# Reading mutations in an antibody Fv against a DUF4387 domain-containing protein

The target, a DUF4387 domain-containing protein: MRLEDLCAVCRSKNAGPFLITLDMIFKDPAAYGVVAAGRLITRELVADRYRIPPDDVVAIEYIDGLNAVKASYKRRVPAGSPGDPDCYGMNQEAPLLDISFPAELFNR

The starting Fv, numbered sequentially along each chain: VH: EVQLVESGGGLVQPGGSLRLSCATSGFTFSDYWMSWVRQAPGKGLVWIGEVSPTGGFINYTPSLKDQFTISRDNAKNTLYLQMNSLRAEDTAVYYCTRGKSELPSAAFRNFKYWGQGTLVTVSS VL: DIQMTQSPSSLSASVGDRVTITCRASQDISFFLNWYQQKPGKAPKLLIYYADYLQSGVPSRFSGSGSGTDFTFTISSLQPEDIATYYCQQSLRRPWTFGQGTKLEIK

Computed backbone of the complex, before any changes:
């Protein structure tokens, strides 16, 4: 089960010049329930997928009322700098979209 | 094929130190969380701790964390366990293990791959 | 820490018997539970993951069930090669804790 297939919305945006926020809003409350119970989205996962230091992952928040997970991390390349392929922090969700979870987790 | 081979076990005096190694092959070692688990003779399995693919995260069973240090050398595809201030109750077979998946969350600590174990005996 | 308690600690059964082992978690672990078989002198072997999924290559006589705090491991028809100690292990929260084990013997 790819994260892209589980989410109604999976997107990024800047939260100031030095932070990116990743929003993952799940299609199915039951799928969100599995993700939240198992804490499947972790600081370690985000740090690994985005190739950033663990301490640069500022927060992982599970928002039960919205069936959502919110991840915030520090940019490696400041917004608008010469090495920035996306100065507004849009389209940073691609590393998340490639995450695959075992389908057995969701066939309960 | 995934292989894990522990070494460095043996007889050690109480209060002594020992470093265990786990040589790995058949998979991209630098992609996986690795764990140590021990088993005292005639007793159950105790998870000691784990280390992330890059070494950036290290977690321990709380009662063991002051005595053991887990590290890895990705250039040598080797996992390490440094054991200090050893006591008789640390006598056990020590296993290195890897989960089914490279993913870091709890759901993926299904320990599919185990080494043969190395015996550590702490005795005067 | 989440404590895992197995019952019974040991049992004897005859070839062909149905064998049942239980595992209780000290708190709700959903379905994040694994079962292992360990034969004398060998490393543990993963049999079942996510409470009821059979690991590839494991005979269909092995099964698991349960969720929350109470879990069951079953051998539908005991075979001589099933002599082993069986362990449950939770994978919900660190530290990853095991049950104390159930030693299974053939009469």
């Amino acid at each position: 089960m790819r994260l892209e297939d589980l989410c109604a919305v999976c997107r990024s945006k800047n939260a100031g010049p030095f932070l990116i926020t990743l929003d993952m809003i799940f299609k199915d409350p039951a799928a969100y329930g599995v993700v939240a119970a198992g804490r499947l989205i972790t600081r370690e996962l985000v740090a690994d997928r985005y190739r950033i230091p663990p301490d640069d992952v500022v927060a992982i928040e599970y928002i039960d009322g919205l069936n959502a997970v919110k991840a915030s991390y520090k940019r490696r390349v400041p917004a608008g700098s010469p090495g920035d392929p996306d100065c507004y922090g849009m389209n940073q969700e691609a590393p998340l979209l490639d995450i695959s979870f075992p389908a057995e987790l969701f066939n309960r | 094929e995934v292989q894990l081979v522990e070494s460095g076990g043996g007889l050690v005096q109480p209060g002594g130190s020992l470093r265990l190694s786990c040589a790995t092959s058949g998979f991209t070692f630098s992609d996986y969380w690795m764990s140590w688990v021990r088993q005292a003779p005639g007793k159950g399995l105790v998870w000691i701790g784990e280390v992330s693919p890059t070494g950036g995260f290290i977690n321990y069973t709380p009662s063991l964390k002051d005595q053991f240090t887990i590290s890895r050398d990705n250039a040598k595809n080797t996992l390490y366990l440094q054991m200090n201030s050893l006591r008789a109750e640390d006598t056990a077979v020590y296993y290195c293990t890897r989960g089914k998946s490279e993913l870091p969350s709890a759901a993926f600590r299904n320990f599919k791959y185990w080494g043969q174990g190395t015996l550590v005996t702490v005795s005067s | 820490d989440i404590q895992m308690t197995q019952s019974p600690s040991s049992l004897s059964a005859s070839v062909g018997d149905r064998v049942t082992i239980t595992c209780r978690a000290s708190q709700d672990i959903s379905f994040f539970l694994n079962w292992y078989q360990q034969k004398p002198g060998k490393a543990p072997k993963l049999l079942i993951y996510y409470a009821d999924y059979l690991q590839s290559g494991v005979p269909s006589r092995f099964s698991g069930s349960g969720s929350g705090t109470d879990f069951t491991f079953t051998i539908s028809s005991l075979q001589p090669e099933d002599i082993a100690t069986y362990y449950c292990q939770q994978s919900l929260r660190r530290p990853w804790t095991f049950g104390q084990g159930t030693k299974l013997e053939i009469k």

All structures and binding effects here are computed rather than measured, and may be mistaken.

## 1. Light Arg94

Q: What happens when we mutate light Arg94 to Ile in CDR-L3?

A: The mutation is predicted to be neutral, so the starting design remains the running best. Arginine forms a salt bridge with target Glu44, while isoleucine finds no lasting contact. That bridge appears dispensable.

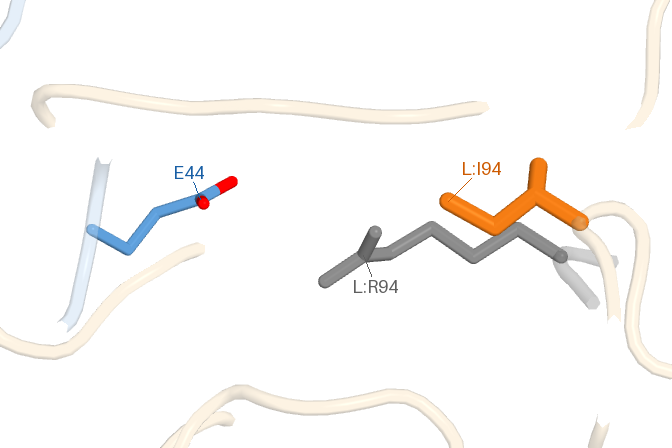
Light Arg94 to Ile near target Glu44, with the old side chain gray, the new one orange and target residues blue. Dashes in these pictures mark polar contacts in a single prediction; the text goes by what most predictions agree on, which may be fewer bonds.

## 2. Heavy Pro53 and Ser101, light Leu92

Q: What if we combine heavy Pro53 to Lys, heavy Ser101 to Glu and light Leu92 to Met?

A: Predicted affinity rises, and this variant becomes the running best. Neither heavy position held a stable contact before. Now Lys53 pairs its positive charge with target Asp48, and Glu101 rests against target Pro102. Light Met92 packs against target Ala37, which leucine only grazed, and heavy Ser105 gains a hydrogen bond to the backbone of target Leu40. We cannot credit any one mutation.

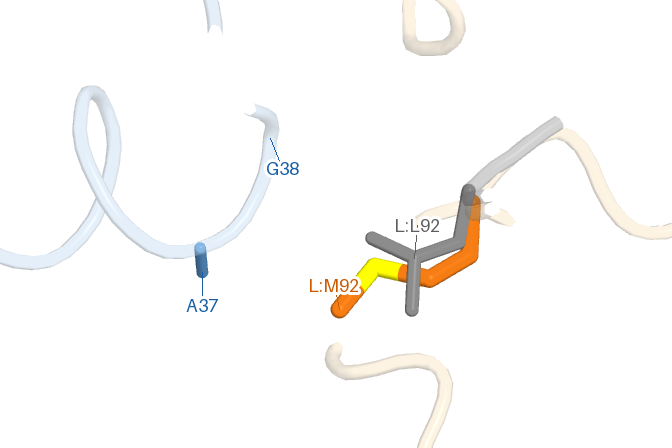
Light Leu92 to Met beside target Ala37 and Gly38.

## 3. Heavy Trp33

Q: Does heavy Trp33 to Tyr, in CDR-H1, make a difference?

A: Predicted affinity holds level, and tryptophan stays. Both rings lie against target Glu44, suggesting that the smaller aromatic is enough for this contact.

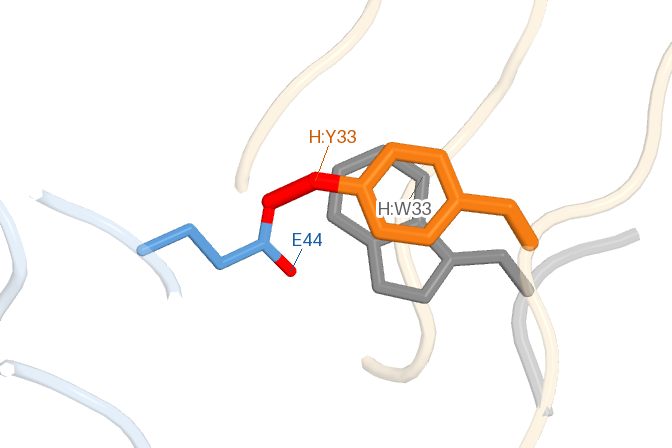
Heavy Trp33 to Tyr beside target Glu44.

## 4. Heavy Ala107

Q: How does heavy Ala107 to Asn fare in CDR-H3?

A: It underperforms in silico and is dropped. Alanine just brushes target Gly38 and Leu40, whereas asparagine hydrogen-bonds to the backbone of target Gly38 and Arg39. Other contacts shift, however: heavy Pro104 leaves target Glu44 for Ile99 and Phe101, heavy Phe108 loses target Phe101, and heavy Lys53 loses its salt bridge. The rearrangement seems to cost more than the new bonds repay.

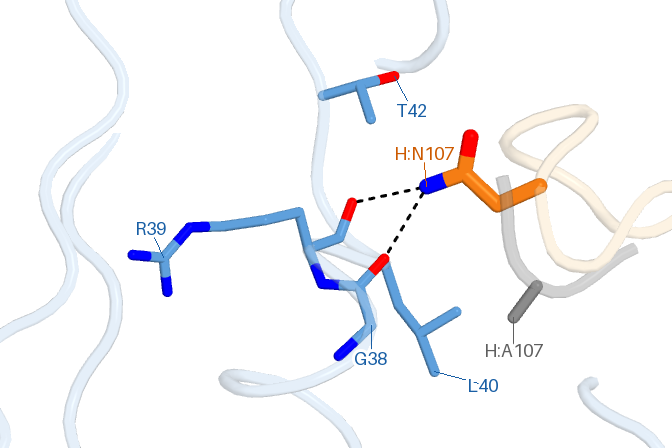
Heavy Ala107 to Asn with target Gly38, Arg39, Leu40 and Thr42.

## 5. Heavy Pro104 and Ser105, light Tyr50

Q: What follows from heavy Pro104 to Ile, heavy Ser105 to Met and light Tyr50 to Asn?

A: The variant is far less likely to bind, by the model, and is discarded. In the running best, heavy Pro104 sits against target Glu44 and Leu45, heavy Ser105 hydrogen-bonds to the backbone of target Arg39 and Leu40, and light Tyr50 covers target Glu104 and Leu105. The variant cannot be placed reliably, so its contacts are unknown. Losing proline's rigidity, serine's hydroxyl or tyrosine's packing surface could each contribute.

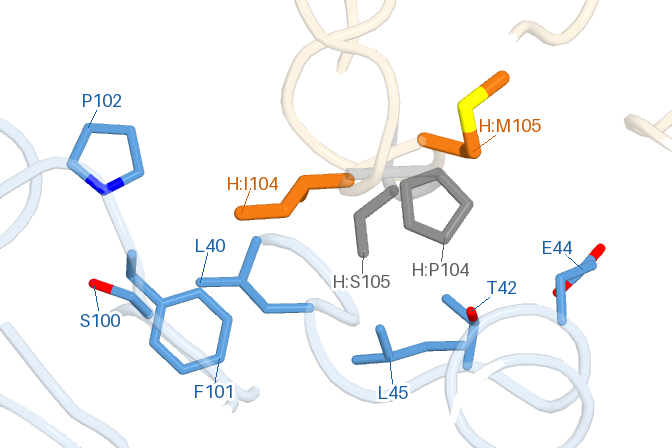
Heavy Pro104 to Ile and Ser105 to Met near target Leu40, Glu44, Leu45 and Phe101.

## 6. Heavy Asn110

Q: Heavy Asn110 to Gln lengthens a CDR-H3 side chain by one carbon. Does that matter?

A: The two designs are comparable by the score, so asparagine remains. Neither amide makes steady contact with the target.

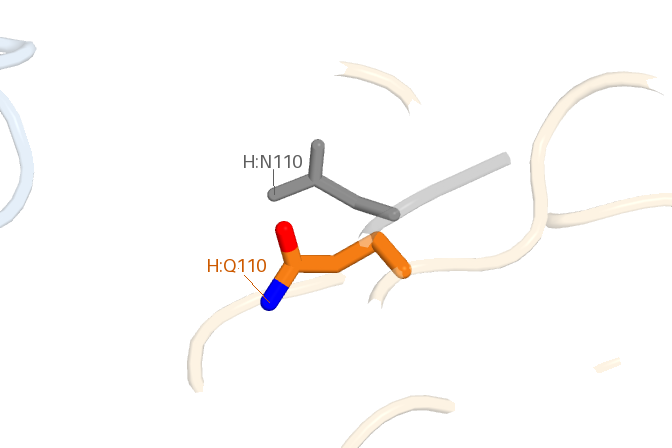
Heavy Asn110 to Gln, with no target residue close enough to draw.

## 7. Heavy Trp33 and Ser105, light Asp52

Q: What about heavy Trp33 to Tyr together with heavy Ser105 to Val and light Asp52 to Gln?

A: Predicted affinity falls, and the running best stands. Valine still touches target Leu40 but loses serine's hydrogen bonds to the target backbone. Light Gln52 trades a salt bridge with target Arg108 for a hydrogen bond and packing. Heavy Tyr33 only skims target Glu44, and heavy Phe108 leaves target Leu40. Since Tyr33 was neutral alone, suspicion falls on the other two mutations.

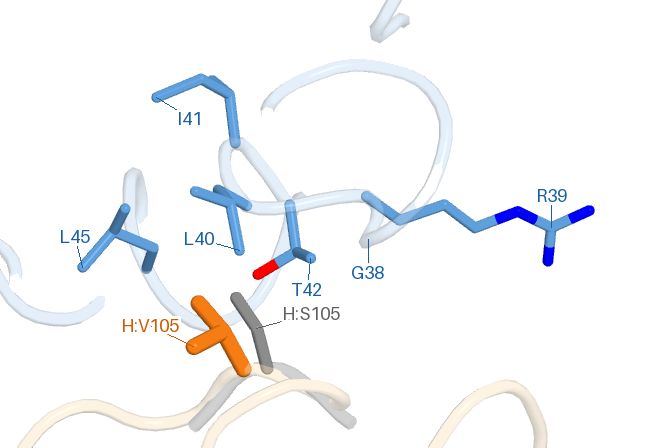
Heavy Ser105 to Val near target Gly38, Arg39, Leu40 and Thr42.

## 8. Heavy Thr54

Q: What does removing a methyl group through heavy Thr54 to Ser do?

A: Little changes in silico, and threonine is kept. Neither residue engages the target consistently from this CDR-H2 position, although neighbouring heavy Lys53 adds some packing against target Asp48.

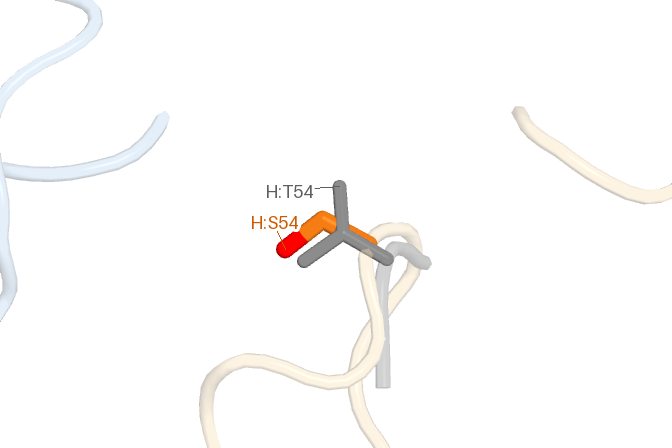
Heavy Thr54 to Ser, with no target residue within drawing range.

## 9. Heavy Lys53, light Phe31 and Asp52

Q: Where do heavy Lys53 to Arg, light Phe31 to Leu and light Asp52 to His take us?

A: Predicted affinity falls sharply, and none is carried forward. The original lysine and aspartate form salt bridges with target Asp48 and Arg108 respectively, while the phenylalanine lies against target Val34, Leu105 and Arg108. No trustworthy arrangement emerges for the variant, so contacts cannot tell us which mutation does the damage.

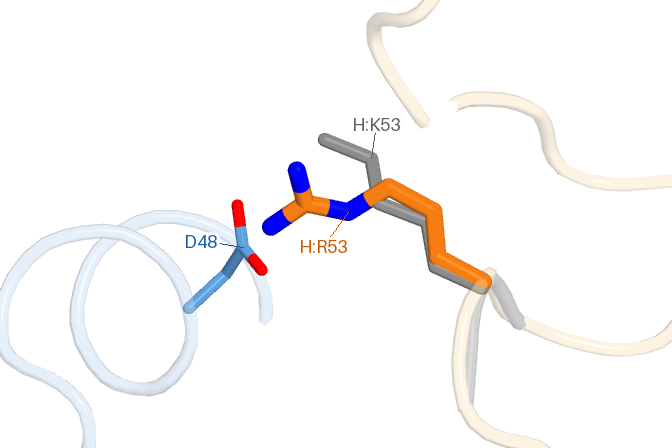
Heavy Lys53 to Arg near target Asp48, with the variant laid onto the earlier design's pose.

## 10. Light Tyr50

Q: How does the model respond to light Tyr50 to Leu in CDR-L2?

A: The mutation is predicted to be beneficial, giving a new running best. Like tyrosine, leucine packs against target Glu104 and Leu105 and keeps a backbone hydrogen bond to target Arg108, so the ring seems unnecessary. Heavy Pro104, Ser105 and Phe108 each lose a packing contact. The contacts do not explain the gain.

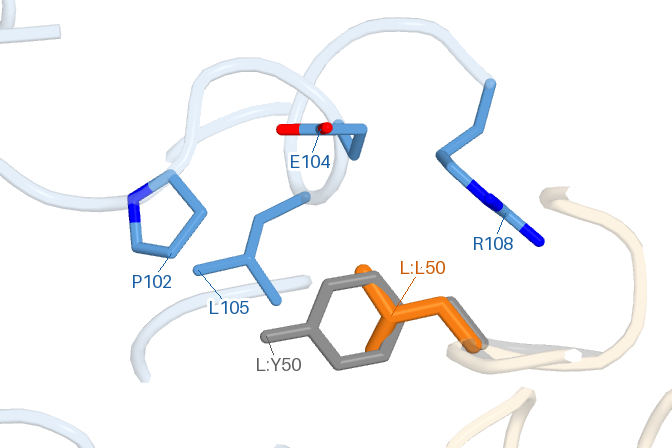
Light Tyr50 to Leu among target Pro102, Glu104, Leu105 and Arg108.

## 11. Heavy Trp33, light Leu50 and Trp96

Q: Suppose we make heavy Trp33 to Tyr, light Leu50 to Tyr and light Trp96 to Ile. What then?

A: This variant outperforms the running best in silico and replaces it. Restored light Tyr50 keeps leucine's contacts, and heavy Tyr33 hardly reaches target Glu44. Heavy Pro104 regains target Glu44, while heavy Ser105 regains target Leu40 and bonds to the backbone of target Gly38. The light Arg94 salt bridge disappears.

Only light Ile96 separates this sequence from the neutral variant 3, which points to it as the useful mutation in this background. Neither tryptophan nor isoleucine holds a target contact there, so its effect is presumably indirect.

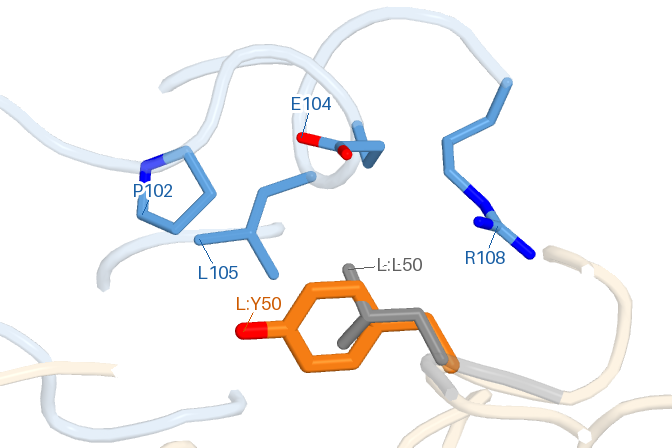
Light Leu50 to Tyr among target Pro102, Glu104, Leu105 and Arg108.

## 12. Light Phe31

Q: What comes of light Phe31 to Ile in CDR-L1?

A: The variant is about as likely to bind, by the model, and phenylalanine stays. Isoleucine loses target Val34 but keeps target Leu105 and Arg108, while light Tyr50 picks up target Pro102. A branched hydrophobic side chain apparently can serve here.

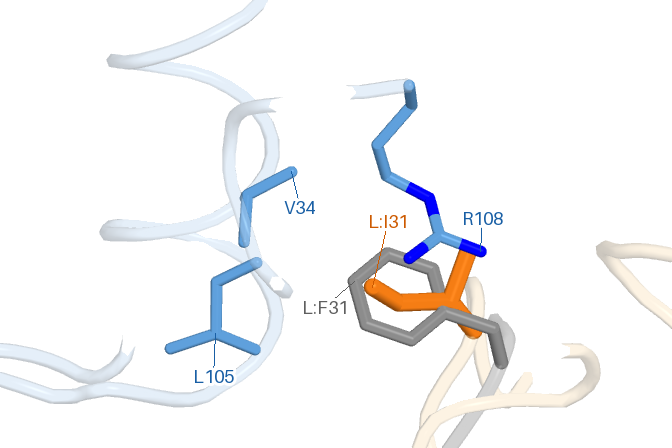
Light Phe31 to Ile beside target Val34, Leu105 and Arg108.

## 13. Heavy Ser105

Q: Heavy Ser105 to Tyr keeps a hydroxyl and adds a ring. Which way does it go?

A: It is predicted to be strongly deleterious, so serine is retained. Serine hydrogen-bonds to the backbone of target Gly38 and Arg39 and touches target Leu40. Tyrosine instead lies against target Thr42 and Leu45, and the returning light Arg94 salt bridge does not compensate. This target loop probably needs a hydroxyl on a short side chain, which also fits the losing variants that carried methionine or valine here.

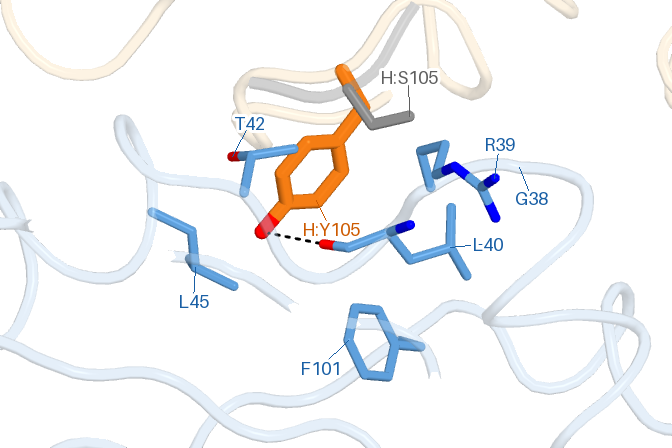
Heavy Ser105 to Tyr with target Gly38, Arg39, Leu40, Thr42 and Leu45.

## 14. Light Tyr53

Q: What is the effect of light Tyr53 to Ser in CDR-L2?

A: Predicted affinity is essentially unchanged, and tyrosine remains. It packs against target Glu104 and hydrogen-bonds to the backbone of target Asn107, whereas serine merely grazes target Glu104 and Arg108. Those tyrosine contacts seem to contribute little.

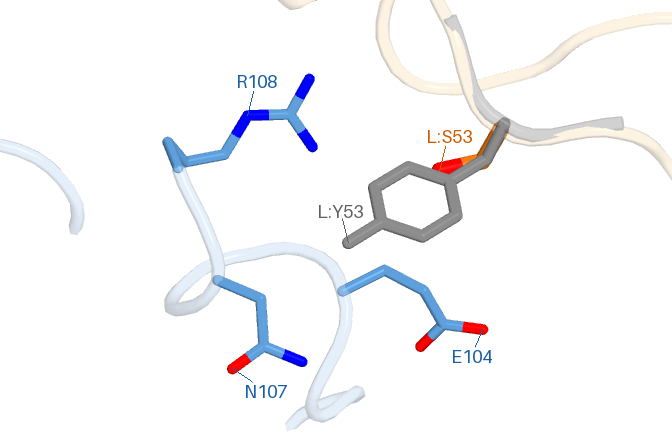
Light Tyr53 to Ser near target Glu104, Asn107 and Arg108.

## 15. Heavy Phe57, light Phe32 and Tyr49

Q: How do heavy Phe57 to Asp, light Phe32 to Tyr and light Tyr49 to Lys add up?

A: Together they are predicted to be neutral, and none is adopted. Light Tyr32 adds a hydrogen bond to the backbone of target Val34 and extends its packing to target Leu40 and Leu105. In the framework, light Lys49 replaces a hydrogen bond to target Glu104 with a salt bridge. But heavy Asp57 gives up packing against target Glu44 and Pro54 and puts a negative charge beside that glutamate, while heavy Glu101 nears target Glu104. Gains and repulsions may cancel.

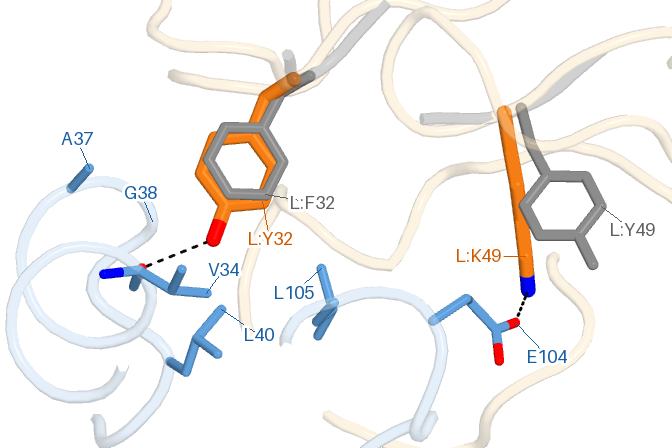
Light Phe32 to Tyr and Tyr49 to Lys with target Val34, Leu40, Glu104 and Leu105.

## What this target wants

Variant 11 is the overall best, far superior to the start by the score: VH: EVQLVESGGGLVQPGGSLRLSCATSGFTFSDYYMSWVRQAPGKGLVWIGEVSKTGGFINYTPSLKDQFTISRDNAKNTLYLQMNSLRAEDTAVYYCTRGKEELPSAAFRNFKYWGQGTLVTVSS VL: DIQMTQSPSSLSASVGDRVTITCRASQDISFFLNWYQQKPGKAPKLLIYYADYLQSGVPSRFSGSGSGTDFTFTISSLQPEDIATYYCQQSMRRPITFGQGTKLEIK

It carries heavy Tyr33, Lys53 and Glu101 with light Met92 and Ile96, and its interface is predicted with confidence.

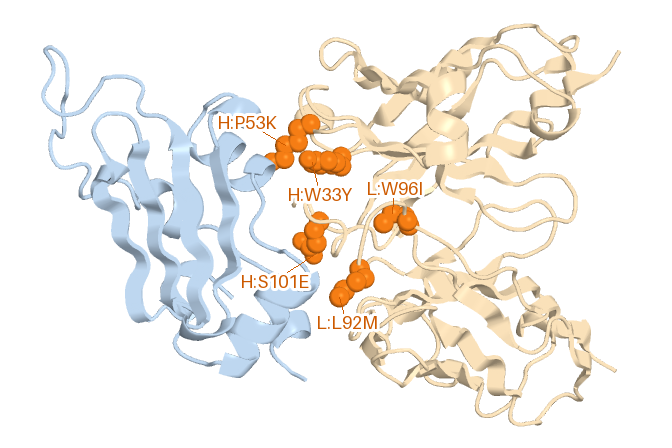
The final complex, with the target pale blue, the binder pale orange and side chains that differ from the start as orange spheres.

The predictions favor a close-fitting CDR-H3, with a small hydrogen-bonding serine at heavy 105 against the target backbone around Gly38 and Arg39, and alanine over asparagine at heavy 107. Around these, hydrophobic heavy Leu103, Pro104 and Phe108 cover target Leu40, Leu45, Phe101 and Leu105, though none was tested alone.

Near target Leu105, the predictions favor sizeable packing side chains: Phe or Ile at light 31, and Tyr or Leu at light 50. The best design also pairs heavy Lys53 with target Asp48 and light Asp52 with target Arg108, although neither bridge's value is isolated. Ile appears preferable to Trp at light 96, while light 53 and 94 tolerate losing their contacts.

Above all, the predictions argue against bulk at heavy 105. They also suggest caution with new hydrogen bonds that displace neighbouring contacts and, more tentatively, with acidic side chains beside target Glu44 or Glu104.